# A nanobody against a Parafrankia DUF4326 protein

The target was a DUF4326 domain-containing protein from Parafrankia, possibly just one domain of it. Its site was mostly helical, mixing small hydrophobic side chains with several arginines.

Target sequence: MTSPTRITVYPRRRKAAAGTLNVTRIGRYGNPFLVDEHGQDKAVRLHAAWLVGAGPDSYPNGKRKFHLSRSWVLANLAPVATAPYVGCTCDPDEPCHADTLIRLATREVA

Starting nanobody: QVQLQESGGGLVQPGGSLRLSCAASGTIYNMNFMGWYRQAPGKERELVASILGRNFPVYAESVEGRFTISRDNVKNTLYLQMNSLKPEDTAMYYCRDYNTNSWGQGTQVTVSS

A model of the two together, with the target as the first chain:
Amino acid sequence: MTSPTRITVYPRRRKAAAGTLNVTRIGRYGNPFLVDEHGQDKAVRLHAAWLVGAGPDSYPNGKRKFHLSRSWVLANLAPVATAPYVGCTCDPDEPCHADTLIRLATREVA
Amino acid sequence: QVQLQESGGGLVQPGGSLRLSCAASGTIYNMNFMGWYRQAPGKERELVASILGRNFPVYAESVEGRFTISRDNVKNTLYLQMNSLKPEDTAMYYCRDYNTNSWGQGTQVTVSS
């Protein structure tokens, strides 16, 4: 199985490549730990720890009508594994929660 | 399947140190997706530390700076170095392999005067 490629998406610009799974907070794969509050590296590490059991199962997602749930993400790793692209707004050379999602989704193959 | 065997627990005074070991055997694999959890009486099992891929350790906030997770791929052993131990660290400590969702039997850590 070919692993997904992480790409940067740019809101309000041209559409992302076909087949891009958007893992920003617009959907349920978003990181509940904000970069503005924690910094890039810590936000990514808190997200990873959360996915393996740190803290509560879910967090509110701003004013959106759904929470970000660890249990949901873990039950929905298959779409991450099969997407050709996984898109986030992080710069290409920065750590990103998309990397954690890809590692978890594809670890059974490695 | 993988078999996991924890060791290294014991009784230690506050401020002391212990090193836990988790020996993995069975199915050939790498040590890149494993973690330590703990459970105190009357509480739910909670994350302590994990390795999530090569060179990506993560820690629960309550142990960050005091505990260090590491591994020895030659011996197939996961370690947890616990420094500056506190009474609230008292718990049964469990090793977990995420690839097989396997757990060890646990090793007891007791921090008391």

Numbering is sequential along each chain, with no antibody scheme applied. All structures here were modeled, so every effect on binding is a prediction and none was measured.

The site spanned two stretches of the target, roughly Lys42 to Ala54 and Thr100 to the terminal Ala110. The nanobody's Leu47, Leu52, Phe56, Val58 and Tyr98 together covered the target's Ala48, Ala49 and Val52, while its Phe33 lay against Arg103 and Arg107. The binder's Tyr37 hydrogen-bonded to the backbone of Val52, and the backbone of its Leu52 bonded to Arg103.

A script chose the substitutions, making each mutant from the best design so far and comparing the two. Substituted residues always belong to the nanobody, and the residues they touch to the target.

## CDR2 and its neighbors at Arg45 and Arg103

The first mutant combined Phe33Met, Gly53Asp and Thr100Ser. Phe33 had rested on Arg103 and Arg107, Gly53 had grazed Arg103, and Thr100 had no lasting partner. It was a much poorer predicted binder. Asp53 formed a salt bridge with Arg103, but Met33 left both arginines for Leu104, and the binder's Phe56 also lost Arg103. Aromatic rings make good partners for arginine, and the new charge pair perhaps could not replace them.

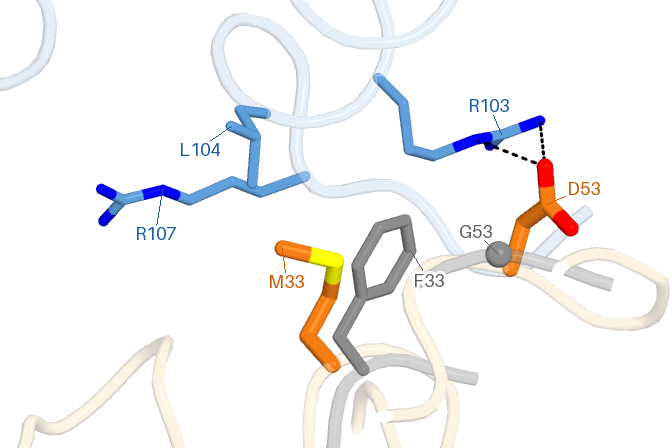
Phe33Met and Gly53Asp near Arg103, Leu104 and Arg107, with old side chains gray, new ones orange and target residues blue. Throughout, dashed lines are the polar contacts of just the one model drawn; a bond that most other predictions lack is treated as absent in the text.

Pro57Ile replaced a CDR2 proline that only brushed Arg45. The predicted effect was positive, and this became the best design so far. The backbone of Ile57 hydrogen-bonded to Arg45, while the binder's Phe56 gained Val44 and its Val58 gained Arg45. Proline restricts the main chain and lacks an amide hydrogen, so removing it may have let this segment settle against the helix.

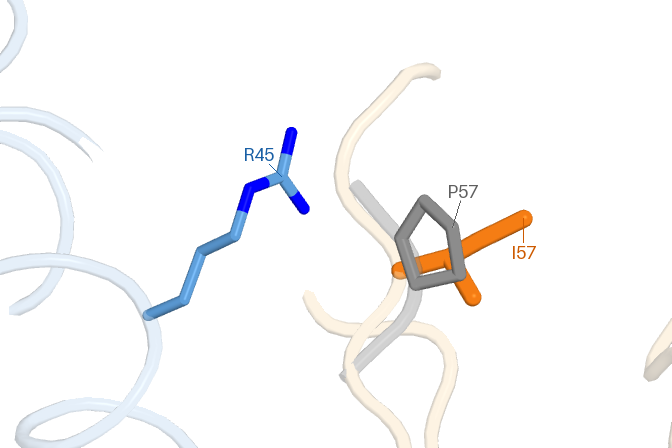
Pro57Ile beside the target's Arg45.

Next came Phe56Tyr, Ile57Asn and Tyr98Phe. Phe56 now covered Val44, Arg45, Ala48 and Arg103, Ile57 held the bond to Arg45, and Tyr98 lay on Val52 with its backbone bonded to Arg107. The calculation disfavored the mutant. Tyr56 kept only Ala48 and Arg103, Asn57 disengaged, and Phe98 stayed on Val52 without the Arg107 bond. Although the binder's Glu61 picked up Leu46, its Val58 lost Arg45, suggesting that CDR2 had loosened. Merely lacking proline at 57 did not guarantee the bond.

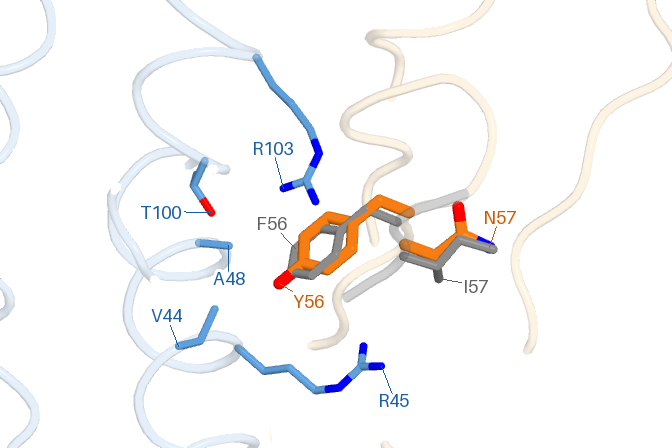
Phe56Tyr and Ile57Asn with Val44, Arg45, Ala48, Thr100 and Arg103 of the target.

## Around Val52 and Arg107

Gly53Asn, Tyr98Asp and Asn99Ser altered the glycine near Arg103, the tyrosine on Val52 and an asparagine resting against Arg107. The predicted effect was strongly negative, and the complex could not be modeled reliably. Offering a carboxylate to hydrophobic Val52 was a plausible cause, though the other substitutions could have contributed.

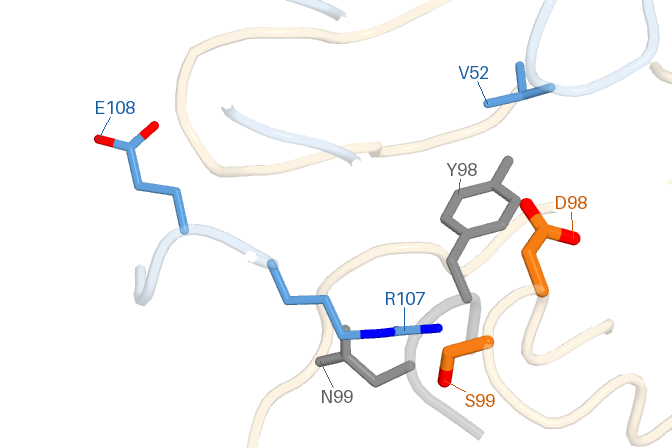
Asn99Ser and Tyr98Asp near the target's Val52, Arg107 and Glu108.

Tyr29Ser, Gly53Asp and Asn99Lys changed residues lying lightly on Glu108, lightly on Arg103 and more firmly on Arg107, respectively. This was a far poorer predicted binder, with no dependable placement on the target. Glycine can adopt backbone angles that other residues resist, so its loss may have mattered, as may a lysine's charge beside Arg107.

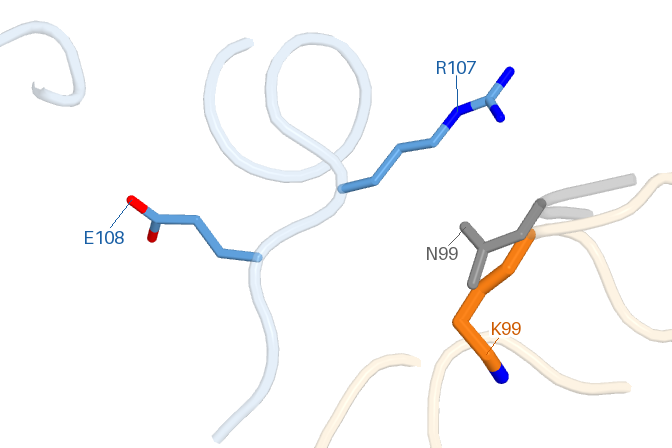
Asn99Lys beside the target's Arg107 and Glu108.

Ser50Glu changed a serine at the edge of Val52. With it came Phe56Leu, at the ring spanning Val44, Arg45, Ala48 and Arg103, and Tyr98Ser, at the ring on Val52. The calculation strongly disfavored the set and left the binding mode uncertain. Losing both rings while bringing a charge toward Val52 probably spoiled the hydrophobic center.

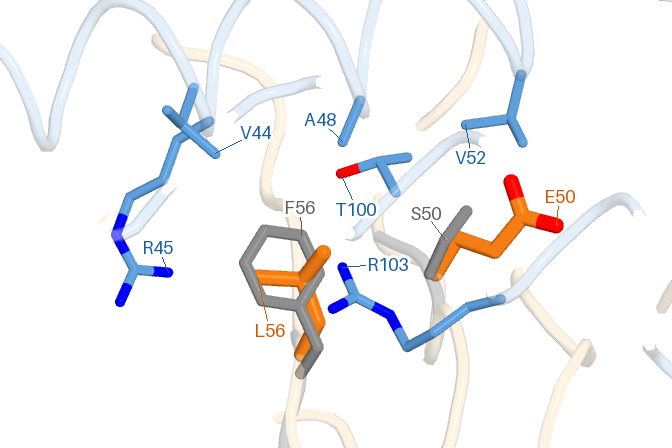
Phe56Leu and Ser50Glu, laid onto the earlier design's pose, with the target's Val44, Arg45, Ala48, Val52, Thr100 and Arg103.

Tyr29Ser was then made alone, removing the CDR1 ring that skimmed Glu108. The predicted effect was neutral, and the substitution was not kept. Ser29 found no regular partner, so the tyrosine had apparently contributed little. This pointed to Gly53Asp, Asn99Lys or the combination as the trouble in the earlier mutant.

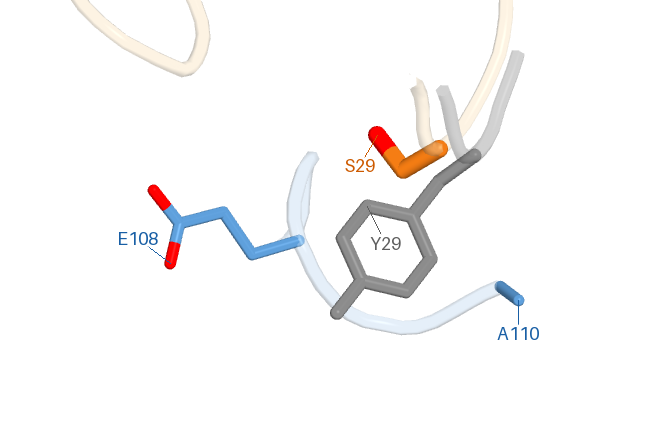
Tyr29Ser near the target's Glu108 and Ala110.

## From Ala49 across to Arg107

Phe33Ile, Gly53Glu and Val58Ile came together. In the best design so far, Phe33 touched Arg103, Leu104 and Arg107, Gly53 bordered Arg103, and Val58 sat against Arg45 and Ala49. The mutant was a much poorer predicted binder and gave no trustworthy complex. Even the modest enlargement at 58 could not be judged separately from the lost ring and glycine.

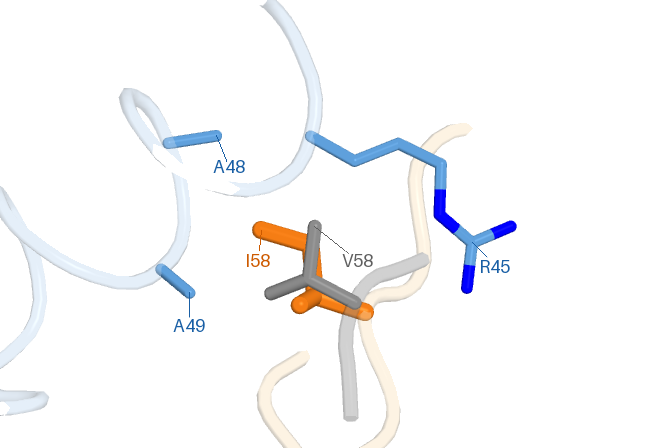
Val58Ile with the target's Arg45, Ala48 and Ala49.

Val58Trp changed only that valine against Arg45 and Ala49. Its predicted effect was large and negative, and the nanobody could no longer be placed with confidence. An alanine-rich helical face allows a close approach, which probably left too little room for an indole.

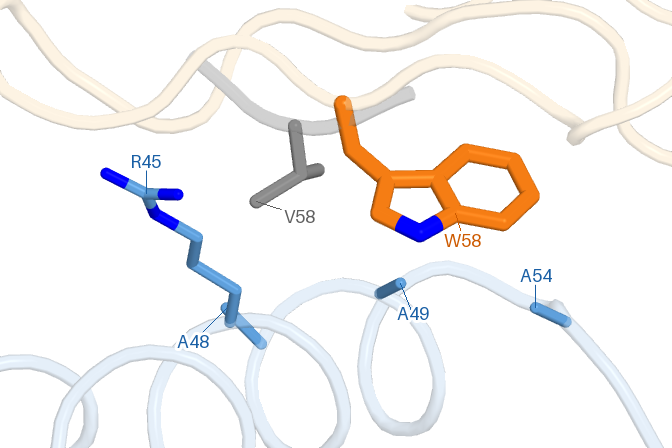
Val58Trp near the target's Arg45, Ala48, Ala49 and Ala54.

Asn99Asp put a negative charge on the CDR3 residue lying against Arg107. It was disfavored by the calculation. Asp99 did form a salt bridge with Arg107, so the contacts did not explain the result. The cost of stripping water from a carboxylate, or the nearby Glu108 of the target, may have outweighed the pairing.

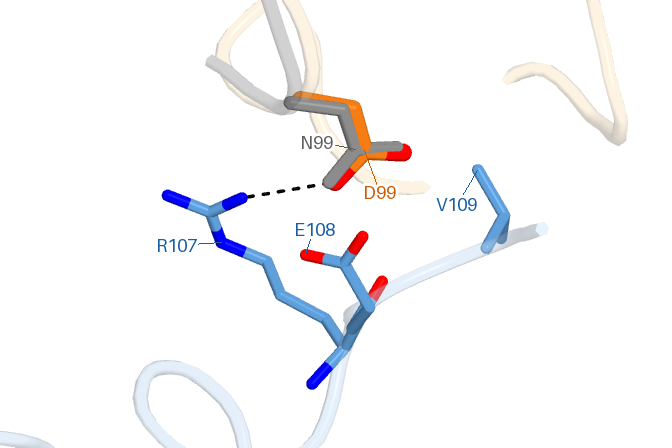
Asn99Asp with the target's Arg107, Glu108 and Val109.

Asn32Asp, at a position with no stable contact, accompanied Phe56Leu, at the ring reaching from Val44 to Arg103, and Asn99Arg, beside Arg107. The result was a far poorer predicted binder. Asp32 remained unengaged, Leu56 lost Val44 and Arg45, and the binder's Tyr98 lost its bond to Arg107. Arg99 lay against Arg107 with their positive charges close. Reduced coverage and repulsion were both possible causes.

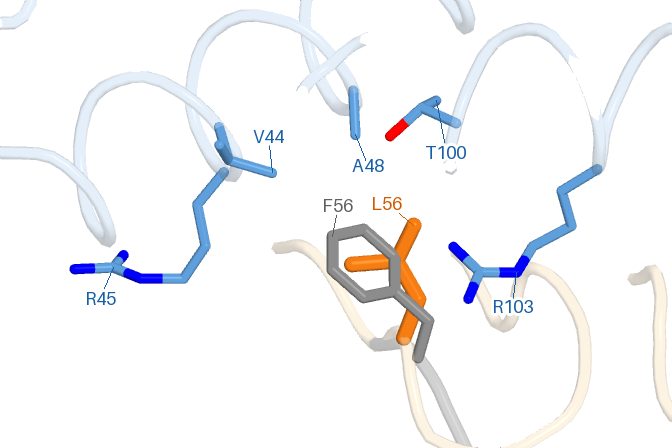
Phe56Leu among the target's Val44, Arg45, Ala48, Thr100 and Arg103.

Another mutant carried Tyr29Met, Phe33Ser and Leu52Tyr. Tyr29 had been marginal at Glu108, Phe33 had covered Arg103, Leu104 and Arg107, and the binder's Leu52 had nestled against Ala48 and Val52 while its backbone bonded to Arg103. The calculation strongly disfavored it and offered no convincing arrangement. Serine probably left a gap and tyrosine may have crowded the center, but neither was tested alone.

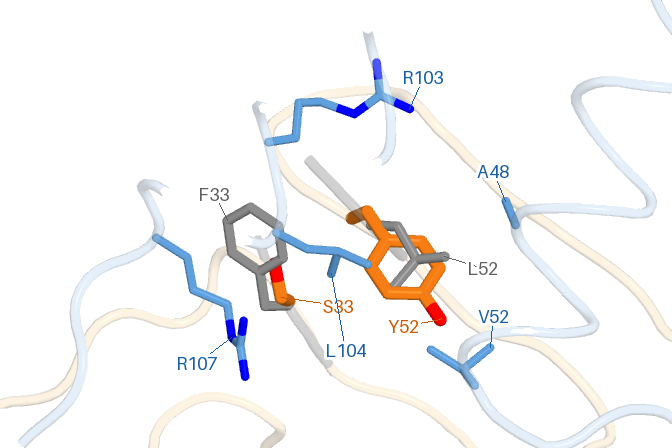
Leu52Tyr and Phe33Ser, laid onto the earlier design's pose, with the target's Ala48, Val52, Arg103, Leu104 and Arg107.

Tyr29Arg, Tyr98Asp and Asn99Arg placed charges where the old residues had grazed Glu108, covered Val52 and leaned on Arg107. The predicted effect was strongly negative, with the docking left unresolved. As in the other mutant carrying Asp98, the loss of hydrophobic cover for Val52 was a likely contributor.

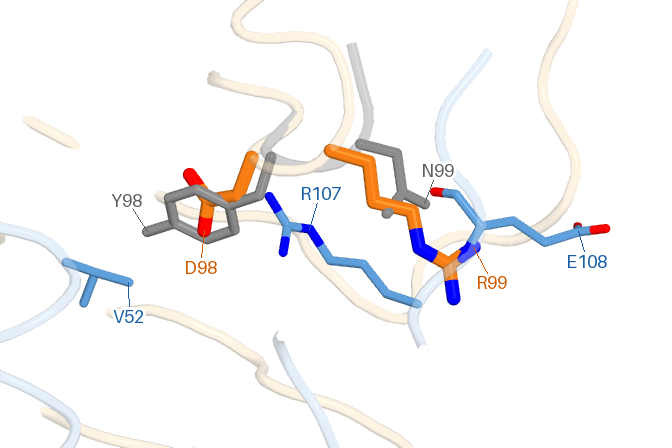
Asn99Arg and Tyr98Asp, laid onto the earlier design's pose, near the target's Val52, Arg107 and Glu108.

## The two helices and the target's C-terminus

Phe56Ser isolated the ring that contacted Val44, Arg45, Ala48 and Arg103. This mutant was a much poorer predicted binder. Ser56 hydrogen-bonded to Arg103 but lost the other partners. Elsewhere the binder's Phe33 let go of Leu104, its Val58 of Arg45 and its Asn99 of Arg107. By bridging both helices, the ring had apparently steadied the whole interface.

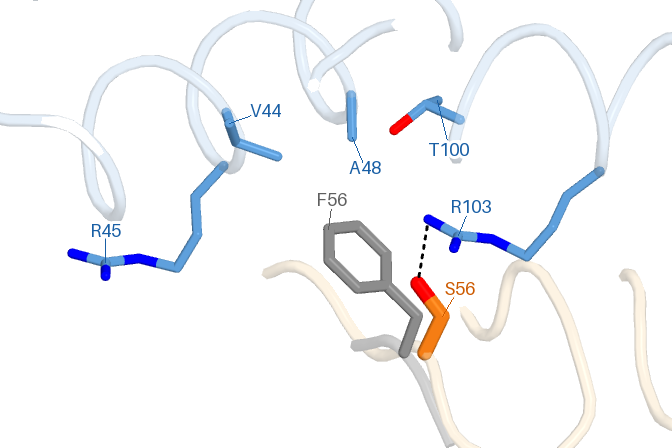
Phe56Ser with the target's Val44, Arg45, Ala48, Thr100 and Arg103.

Tyr29Asp, Phe33Ala and Asn99Ile replaced the light contact with Glu108, the ring over Arg103, Leu104 and Arg107, and the amide against Arg107. The calculation disfavored them heavily, and the nanobody shifted. Asp29 had no partner, Ala33 scarcely reached Leu104 and Arg107, and Ile99 met Ala105 and Arg107. The binder's Ile28, Asn30 and Asn32 gathered around Arg107, while its Leu47 left Ala49 and its Phe56 left Val44 and Arg45. It seemed to have slid toward one helix at the other's expense.

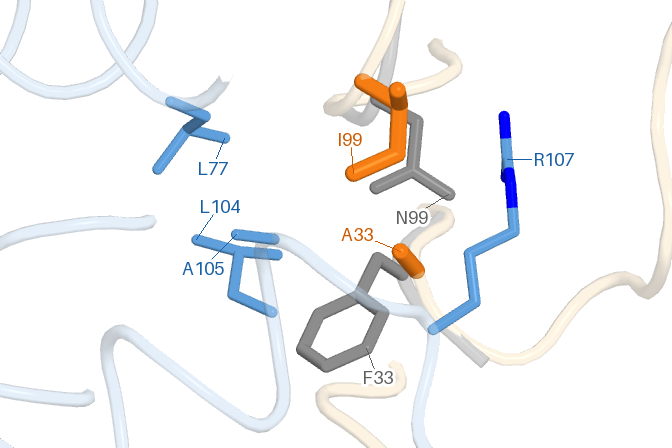
Asn99Ile and Phe33Ala, with the old binder laid onto the new pose, near the target's Leu77, Leu104, Ala105 and Arg107.

Gly53Arg, Tyr98Gln and Asn99Lys again changed the residues next to Arg103, Val52 and Arg107. The predicted effect was large and negative, and the nanobody docked differently. Arg53 and Gln98 hydrogen-bonded to the backbones of Leu104 and Val52, respectively, while Lys99 strayed toward Ser71, Leu74 and Ala75. These polar contacts apparently could not substitute for the original fit.

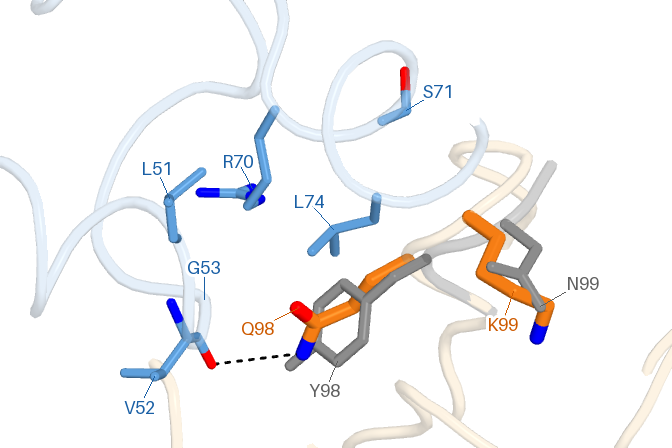
Tyr98Gln and Asn99Lys, with the old binder laid onto the new pose, near the target's Leu51, Val52, Gly53, Arg70, Ser71 and Leu74.

Tyr29Phe removed only the hydroxyl from the ring bordering Glu108. It was neither favored nor disfavored by the calculation, and was not carried forward. Phe29 settled on Ala110 while the binder's Phe33 lost Leu104. Like the serine result, this suggested a tolerant position at the rim.

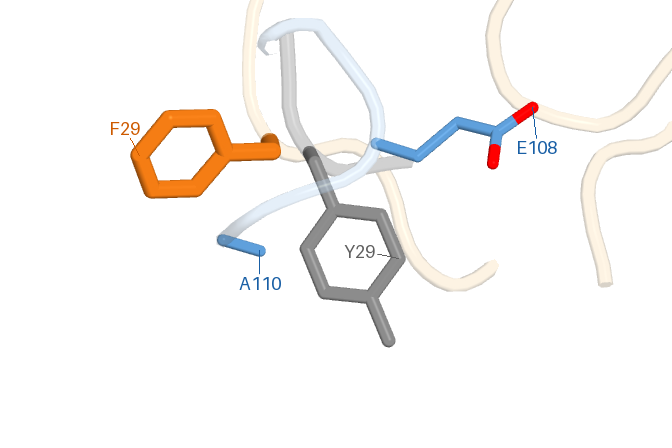
Tyr29Phe beside the target's Glu108 and Ala110.

Tyr29Ser, Phe33Met and Phe56Leu exchanged the ring near Glu108, the ring over Arg103, Leu104 and Arg107, and the ring spanning both helices. The mutant was a poorer predicted binder. Ser29 touched nothing consistently, Met33 kept only Arg103, and Leu56 kept Arg45 and Ala48. Since Tyr29Ser alone was neutral, the loss probably came from the phenylalanines, whose greasy replacements covered less surface.

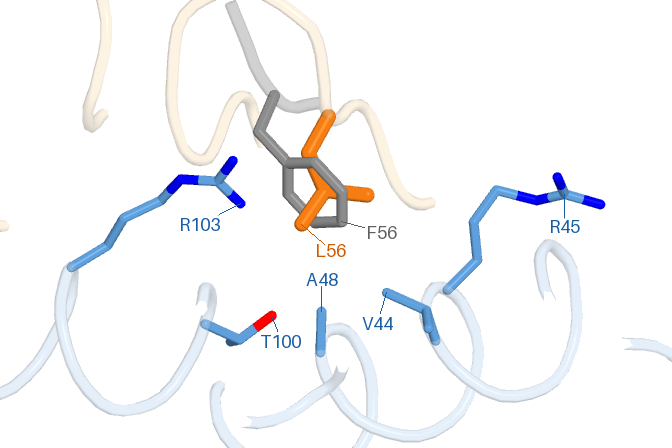
Phe56Leu with the target's Val44, Arg45, Ala48, Thr100 and Arg103.

Tyr29Arg, Ile57Ala and Asn99Arg changed the residue skimming Glu108, the one whose backbone bonded to Arg45, and the one against Arg107. The calculation favored this mutant, making it the best design so far. Ala57 kept the bond, which evidently did not require isoleucine. Arg29 lay on Val109, and Arg99 rested against Arg107 while hydrogen-bonding to the backbones of Arg107 and Ala110. The binder's Phe33 traded Leu104 for Ala110, and its Val58 added Ala48.

A closer hold on the target's C-terminus may explain the gain, but no single substitution could be credited. Both arginines had appeared in disfavored mutants, with Asp98 or, for Arg99, with Asp32 and Leu56, so any benefit probably depended on an intact center.

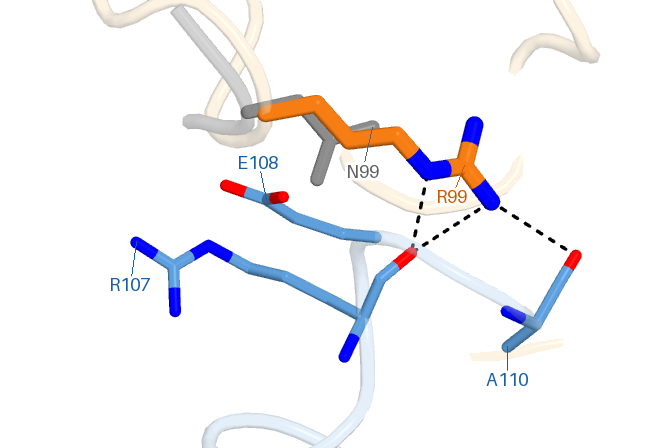
Asn99Arg with the target's Arg107, Glu108 and Ala110.

## The whole interface

That mutant was the best overall, differing from the start by Tyr29Arg, Pro57Ala and Asn99Arg. It was a far better predicted binder than the starting nanobody, and its interface was modeled with confidence.

Final sequence: QVQLQESGGGLVQPGGSLRLSCAASGTIRNMNFMGWYRQAPGKERELVASILGRNFAVYAESVEGRFTISRDNVKNTLYLQMNSLKPEDTAMYYCRDYRTNSWGQGTQVTVSS

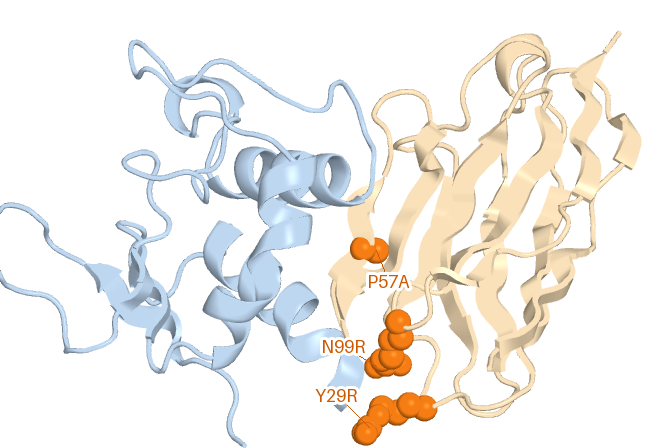
The final complex, with the target pale blue, the binder pale orange and side chains that differ from the start as orange spheres.

The predictions favored a close hydrophobic fit over the target's Ala48, Ala49 and Val52, supplied by the binder's Leu47, Leu52, Val58 and Tyr98, with its Tyr37 bonding to the target's backbone. They favored phenylalanine at 56 to span both helices, a compact side chain at 58, and a non-proline residue at 57 able to keep the backbone bond to Arg45, as isoleucine and alanine did. They also leaned toward keeping the binder's Phe33, Gly53 and aromatic 98, although these were only changed in combinations. At the rim, position 29 tolerated varied side chains, and arginine at 99 suited the C-terminal backbone when the center was preserved.

The calculations argued against tryptophan at 58, smaller or polar replacements for the central rings, and acidic residues added simply to pair with the target's arginines. Salt bridges formed with Arg103 and with Arg107, each in a poorer predicted binder. On this surface, the predictions favored nonpolar packing and backbone hydrogen bonds over charge matching.